Side-chain preferences of a nanobody modelled against ribosomal protein bS16

The target is bS16 of Lachnospira eligens, a protein of the small ribosomal subunit. The site considered here spans helical surface, neighbouring strands and a proline-containing loop, and it mixes nonpolar side chains with charged ones.

Target sequence: MAVKIRLKRLGEKKNPFYRIIVADSRSPRNGRFIDEIGTYDPNYDPCKLNIDAEAAKKWLSNGAQPTEVVGKLFKMAGIEK

The starting binder is a 123-residue nanobody: EVQLVESGGGVVQPGGSLRLSCAASGFDIEYTDSYWYRQAAGIERELIASIGVGGGIKYVDSVKGRFTISRDNSENTMYLQMNSLRAEDTGLYYCASLRFVIGSSGLEPVDYWGQGTLVTVSS

This is the structural model for those sequences.
Amino acid sequence: MAVKIRLKRLGEKKNPFYRIIVADSRSPRNGRFIDEIGTYDPNYDPCKLNIDAEAAKKWLSNGAQPTEVVGKLFKMAGIEK
Amino acid sequence: EVQLVESGGGVVQPGGSLRLSCAASGFDIEYTDSYWYRQAAGIERELIASIGVGGGIKYVDSVKGRFTISRDNSENTMYLQMNSLRAEDTGLYYCASLRFVIGSSGLEPVDYWGQGTLVTVSS
């Protein structure tokens, strides 16, 4: 287990904004990440979701493991692999 | 076929309670951001509550503490528990769900809407 795809929270406590990042699972949570493939902003109605689908599929095919919430976001976006 | 069907509306006295249901078919409500809106006569449709794909919940101030949104993924259904109802809560209540598809310019939103269920709060 080497590479994960996870959310990195930005913004203030009442207005979260998330980056979707690819990181080495051995790195600290606040450490460097390898790539950023999207954003999720749940503060809007409707929410704003942006994912580089080609990058996401490429990382998934290379064995990157999404967290549970990222996996749900990928399914929300129709991204499979 | 993709469908959202609201139910549970009706006539209730002030201070009463109702539970609305929004049953989804043709897609998994778990993998969506989902919303309740209401529309009173003569005004624009108002977002009142939301539940995100990650489980985050938001309410507008006018319903906070009185209404509770929830989602039962095993029943593929979203709920709105409405307590302490007031005359100003009268209106047509819609559920909506949002997902995305991959388009040529990135992700494109796909909205699903129900037809609405009427709530009347009157003495």

All structures are computed, so every effect on binding is a prediction rather than a measurement. Residues are numbered sequentially along each chain, without an antibody numbering scheme. Target residues are labelled as such, and all others belong to the binder, whose variable loops are CDR1, CDR2 and CDR3. Each mutant is built on and compared with the baseline, the best design so far.

The first mutant, Y35→M + D111→M, alters CDR1 and CDR3 of a design that has no reliable pose from which to read contacts. It is classified as strongly affinity-enhancing in prediction and becomes the baseline. M111 rests against target P46, while M35 makes no consistent contact. Methionine plausibly suits a proline ring better than charged aspartate does, although either substitution could be responsible.

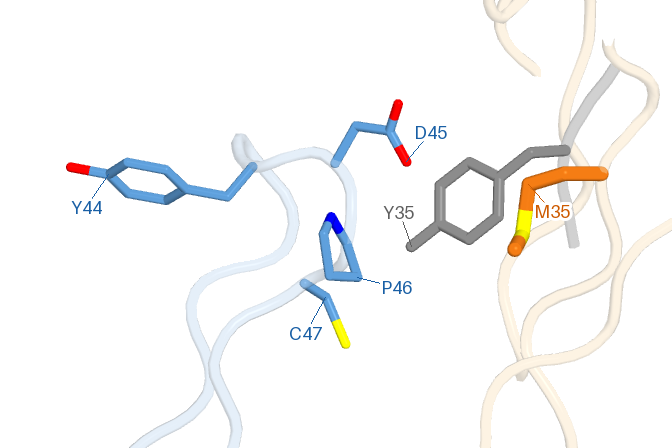
Y35→M beside target Y44, D45, P46 and C47, with the old side chain gray, the new one orange and target residues blue. The close-ups each come from a single predicted structure, whose polar contacts are dashed; a bond that most other predictions lack is treated as absent in the text.

D33→S + L98→M changes a CDR1 residue lying against target M76 and a CDR3 residue touching target P46 and M76. Following these substitutions, the nanobody is predicted to bind far more weakly, and the baseline stands. The mutant cannot be placed reliably, perhaps because packing around target M76 is disturbed.

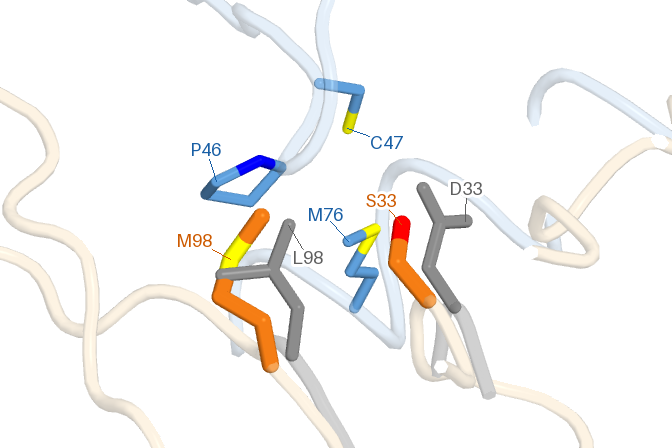
D33→S + L98→M with target P46, C47 and M76.

In Y31→T + V101→I, the outgoing CDR1 tyrosine lies along target K72 and K75 and hydrogen-bonds to the latter, while the CDR3 valine grazes target A77. With this pair, the modelled association seems to deteriorate sharply. No dependable pose remains, possibly because threonine is too short to cover the hydrocarbon stems of the lysines.

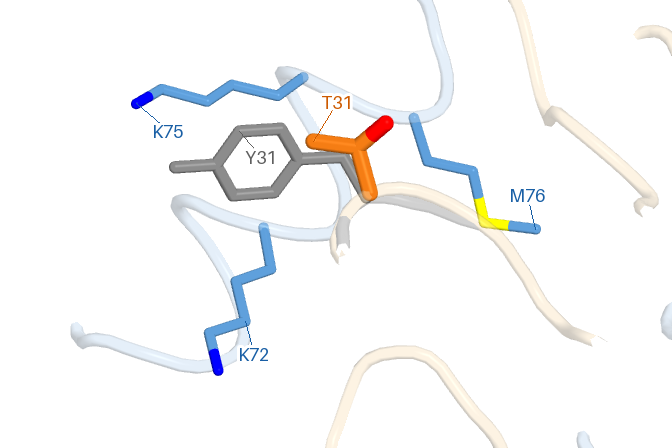
Y31→T overlaid on the baseline pose, with target K72, K75 and M76.

L98→W + R99→Y + F100→Y rewrites a stretch of CDR3. L98 touches target P46 and M76, and R99 brushes target M76 and G78. F100 sits against target C47, L49 and M76, sharing a backbone hydrogen bond with that methionine. The computed classification is strongly affinity-reducing. The pose becomes uncertain, and added bulk or a hydroxyl in a nonpolar patch may contribute.

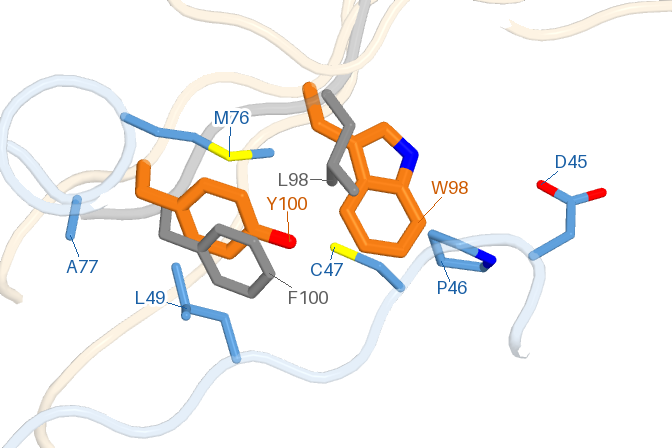
L98→W + F100→Y overlaid on the baseline pose, with target P46, C47, L49 and M76.

K58→S + L98→I + L107→D replaces a CDR2 lysine hydrogen-bonded to the backbone of target P42, the leucine on target P46 and M76, and a CDR3 leucine against target L49, N50, I51 and A77. Following these changes, binding is expected to be much weaker. No clear pose emerges. Burying a carboxylate at 107 would probably be costly, though its effect is not isolated.

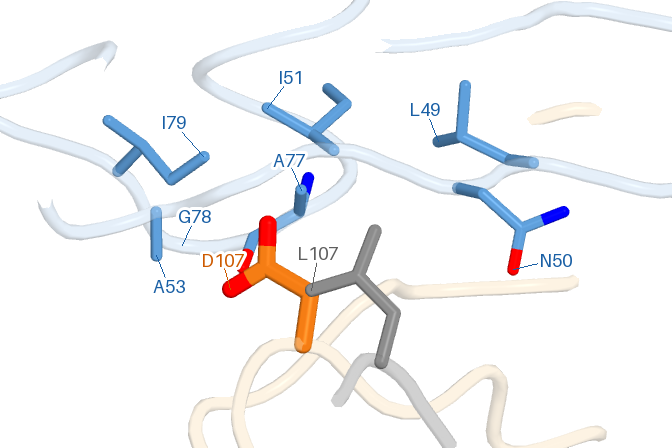
L107→D overlaid on the baseline pose, with target L49, N50, I51 and A77.

Y31→R + D33→S alters the CDR1 contacts with target K72, K75 and M76. With both in place, the predicted association seems to worsen greatly. The binder has no settled position, and repulsion between arginine and the target lysines is one possible cause.

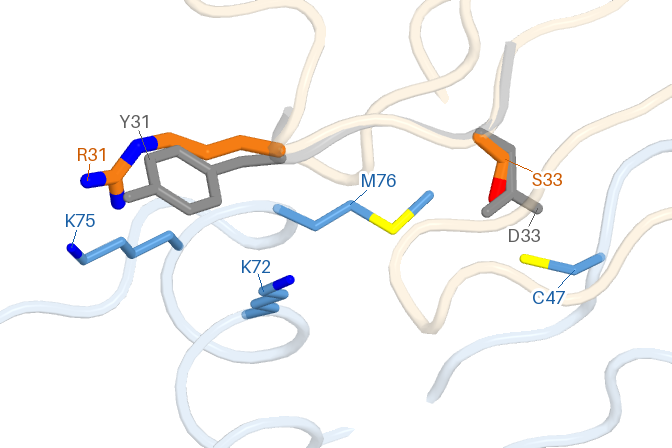
Y31→R + D33→S overlaid on the baseline pose, with target C47, K72, K75 and M76.

D33→V + K58→M + M111→Y changes the residues that meet target M76, P42 and P46, respectively. Prediction classifies this mutant as strongly affinity-reducing. Its placement is unresolved. Methionine cannot donate the lysine's hydrogen bond, which may account for part of the loss.

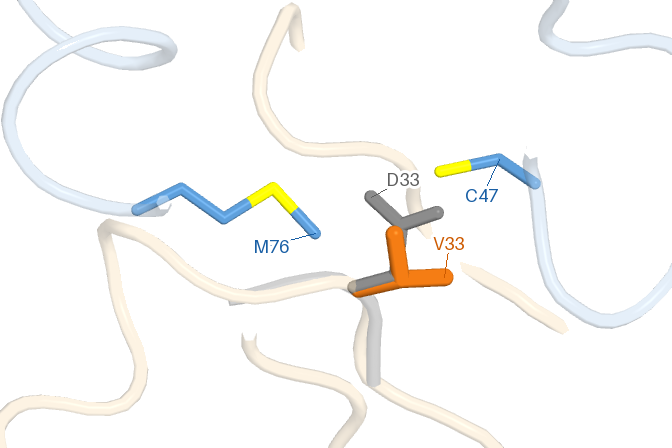
D33→V overlaid on the baseline pose, with target C47 and M76.

K58→S + L107→Y again involves the hydrogen bond to target P42 and the leucine beside target L49 and I51. Following this pair, the nanobody is computed to bind far more weakly. There is no trustworthy pose to inspect, but serine may fall short of the target backbone, and tyrosine may fit poorly in the leucine's place.

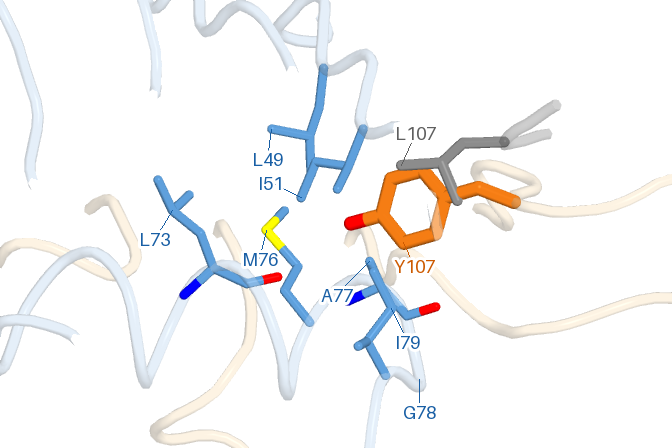
L107→Y overlaid on the baseline pose, with target L49, I51 and A77.

Y31→I + G54→I + I102→W spans all three loops. Y31 covers target K72 and K75, G54 skims target V69, and I102 touches target A53. With these substitutions, the modelled association seems to deteriorate markedly. I31 retains only packing on target K75, although E30 now rests on target K72. I54 reaches target Y18, Y40, V69 and L73, while W102 meets target A53 and I79 and hydrogen-bonds to the backbone of target A77. These added contacts do not explain the result, though losing the ring at 31 may outweigh them.

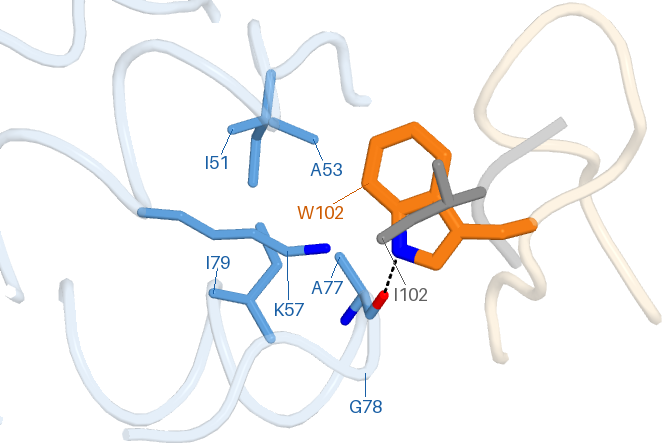
I102→W with target A53, A77 and I79.

D33→I + V53→L + L107→T replaces the aspartate on target M76, a CDR2 valine against target K72, L73 and M76, and the leucine beside target L49 and I51. The predicted classification is strongly affinity-reducing. No reliable complex results. Leucine could crowd the target helix, while threonine offers less nonpolar surface to the strand.

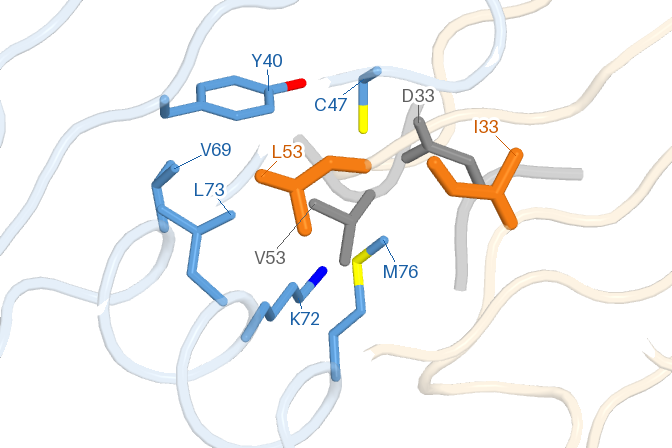
D33→I + V53→L with target C47, K72, L73 and M76.

D33→M + F100→V changes two neighbours of target M76, of which F100 also touches target C47 and L49. Following this pair, predicted binding is much weaker. The pose is undetermined, and valine plausibly leaves empty some of the space that the ring fills.

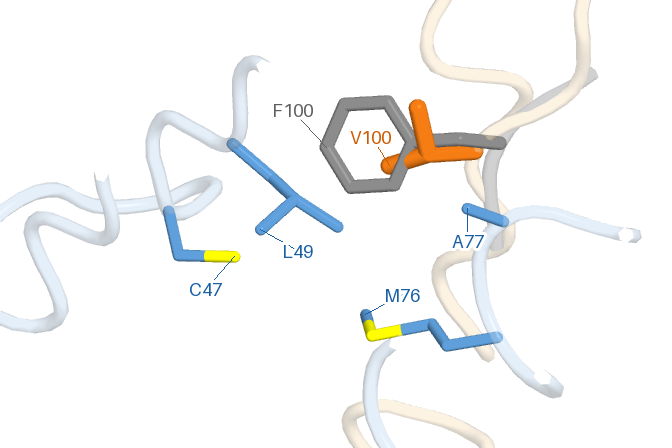
F100→V overlaid on the baseline pose, with target C47, L49 and M76.

R99→T alone replaces a CDR3 arginine in only glancing contact with target M76 and G78. With this substitution, the computed association seems to deteriorate severely, and the binder loses its defined placement. Such light contacts do not explain the effect. Arginine may instead support the loop's shape or contribute through its charge.

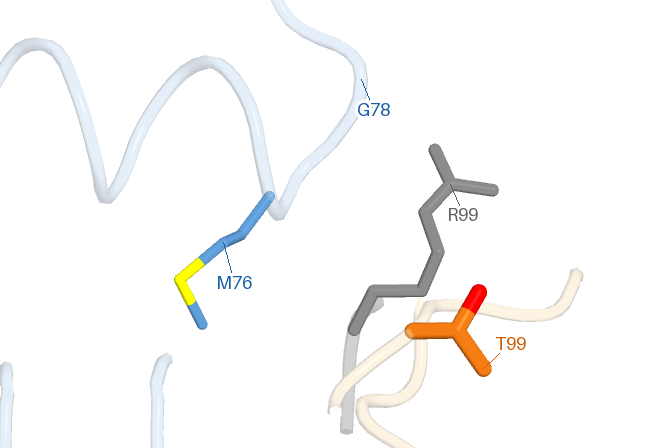
R99→T with target M76 and G78.

R99→S + L107→V changes the same arginine and shortens the leucine lying on target L49, N50, I51 and A77. The mutant is classed as strongly affinity-reducing in prediction and lacks a credible pose. Given the preceding mutant, removal of arginine might suffice, so valine cannot be judged separately.

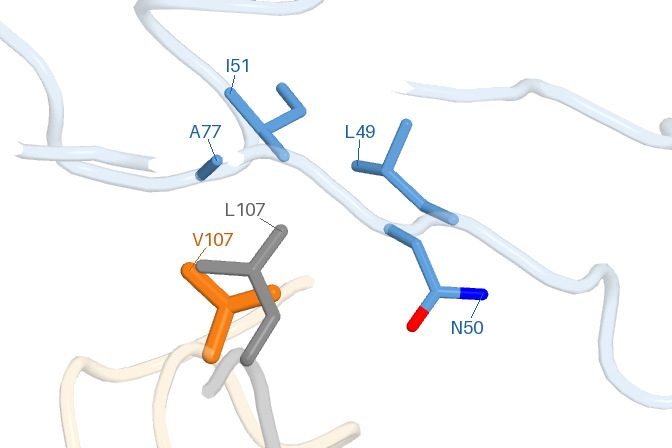
L107→V with target L49, N50, I51 and A77.

Y31→F + G54→L + L98→Y alters the tyrosine on target K72 and K75, the glycine near target V69, and the leucine on target P46 and M76. Following these substitutions, the nanobody is predicted to bind more strongly, and all three enter the baseline. F31 keeps the lysine packing without the hydrogen bond, and E30 loses its salt bridge to target K72. L54 contacts target Y40, V69, K72 and L73. Y98 touches target P46, C47 and M76 and hydrogen-bonds to the cysteine's backbone. Wider nonpolar burial may outweigh the lost polar bonds, but no single substitution can be credited.

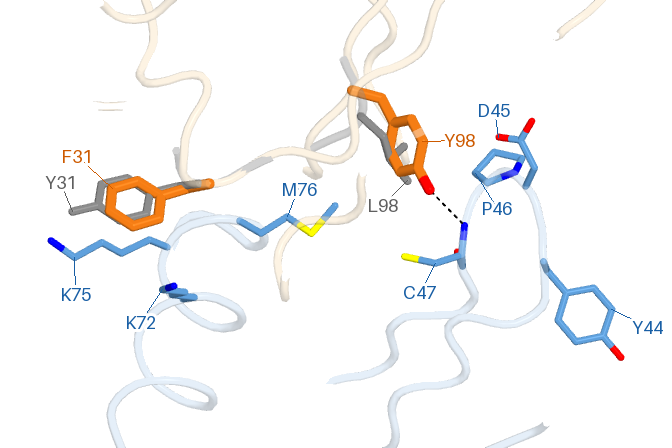
Y31→F + L98→Y with target P46, C47, K72, K75 and M76.

D33→W + V53→D + L107→V changes the aspartate on target M76, the valine on target K72 and M76, and the leucine on target L49, I51 and A77. With this set, the modelled association seems to decline steeply. No convincing pose remains, perhaps because both bulk and a relocated charge arrive beside the target methionine.

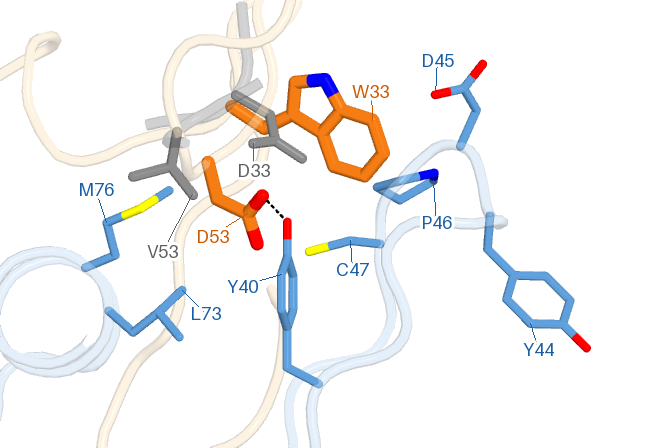
D33→W + V53→D with target Y40, C47, L73 and M76.

F31→M + R99→M replaces the ring on target K72 and K75 and the arginine grazing target M76. Its computed classification is strongly affinity-reducing. M31 still touches both lysines, and M99 brushes target K75 and M76. D33 and Y37 gain hydrogen bonds to target Y40 and D45, respectively, while L54 parts from target K72. The contacts give no clear explanation, but the result agrees with the earlier sensitivity at 99.

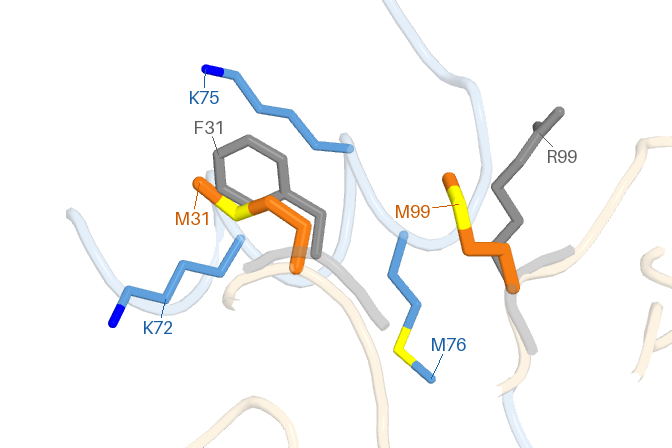
F31→M + R99→M with target K72, K75 and M76.

Y98→S exchanges the ring that touches target P46, C47 and M76, and bonds to the cysteine's backbone, for a small polar side chain. Following this substitution, predicted binding is stronger, and S98 joins the baseline. Serine touches only target P46, but D33 now packs against target C47 and hydrogen-bonds to its backbone. M35 gains contact with target D45, while V53 loses target K72. The smaller residue probably gives CDR1 room to settle against the target loop.

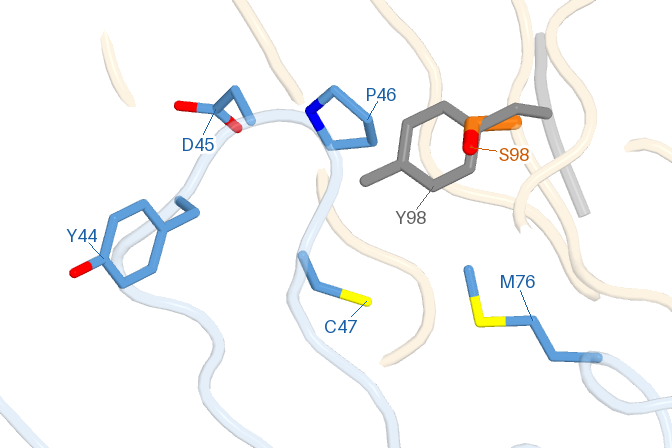
Y98→S with target D45, P46, C47 and M76.

L54→Y + M111→F places rings where leucine meets target Y40, V69, K72 and L73 and methionine meets target P46. With this pair, the predicted association seems to deteriorate greatly, and the baseline is retained. The pose shifts, with Y54 on target Y18, Y40 and V69 and F111 on target P46. M35 loses target D45 and P46, and V53 loses target Y40, suggesting that the rigid rings are accommodated at their neighbours' expense.

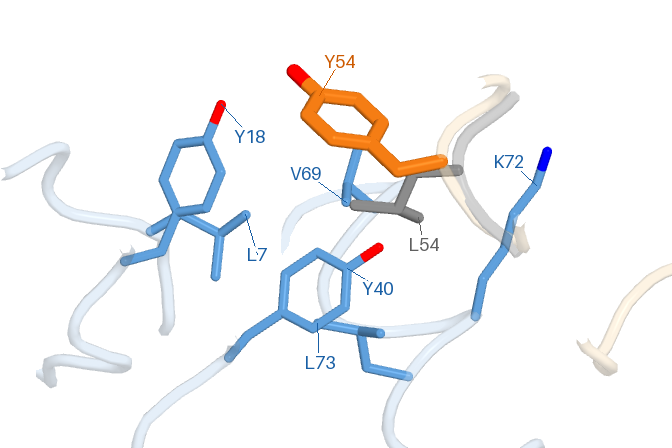
L54→Y with target Y18, Y40, V69, K72 and L73.

The best design overall is the Y98→S mutant, which differs from the start by Y31→F + Y35→M + G54→L + L98→S + D111→M. Its interface is modelled with confidence, and it is predicted to bind far better than the starting nanobody.

Final sequence: EVQLVESGGGVVQPGGSLRLSCAASGFDIEFTDSMWYRQAAGIERELIASIGVLGGIKYVDSVKGRFTISRDNSENTMYLQMNSLRAEDTGLYYCASSRFVIGSSGLEPVMYWGQGTLVTVSS

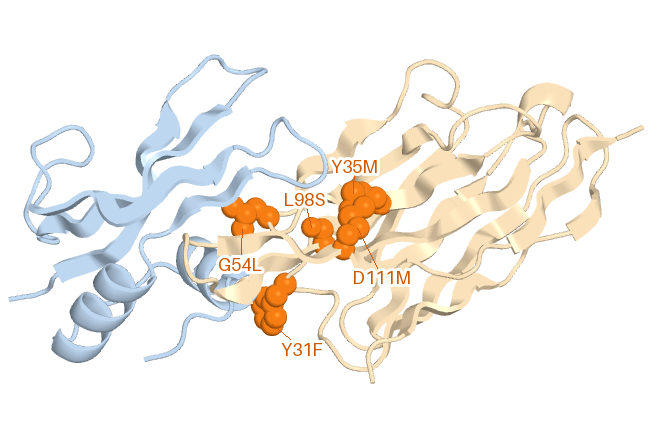
The final complex, with the target pale blue, the binder pale orange and side chains that differ from the start as orange spheres.

The predictions favor a binder that covers target M76 and the adjoining helix and strands with nonpolar side chains. An aromatic residue at 31 lies along target K72 and K75, while compact V53 and aliphatic L54 span target Y40 and the helix. F100 combines ring packing with a backbone hydrogen bond to target M76, L107 covers target L49 to I51, and I102 reaches target A53. At the target loop the favored chemistry is mixed. M35, M111 and a small S98 surround target P46, D33 bonds to the backbone of target C47, and K58 bonds to that of target P42. Target D45 receives a salt bridge from K58, a hydrogen bond from S50 and packing from framework L47.

The predictions also favor keeping R99, despite its minimal contact. They disfavor mutants that remove the ring at 31, replace D33, V53, K58, F100 or L107, or put rings at both 54 and 111, although these cautions rest on combined substitutions. Added contacts alone do not ensure a predicted gain, and side chains that leave room for their neighbours appear to suit this surface best.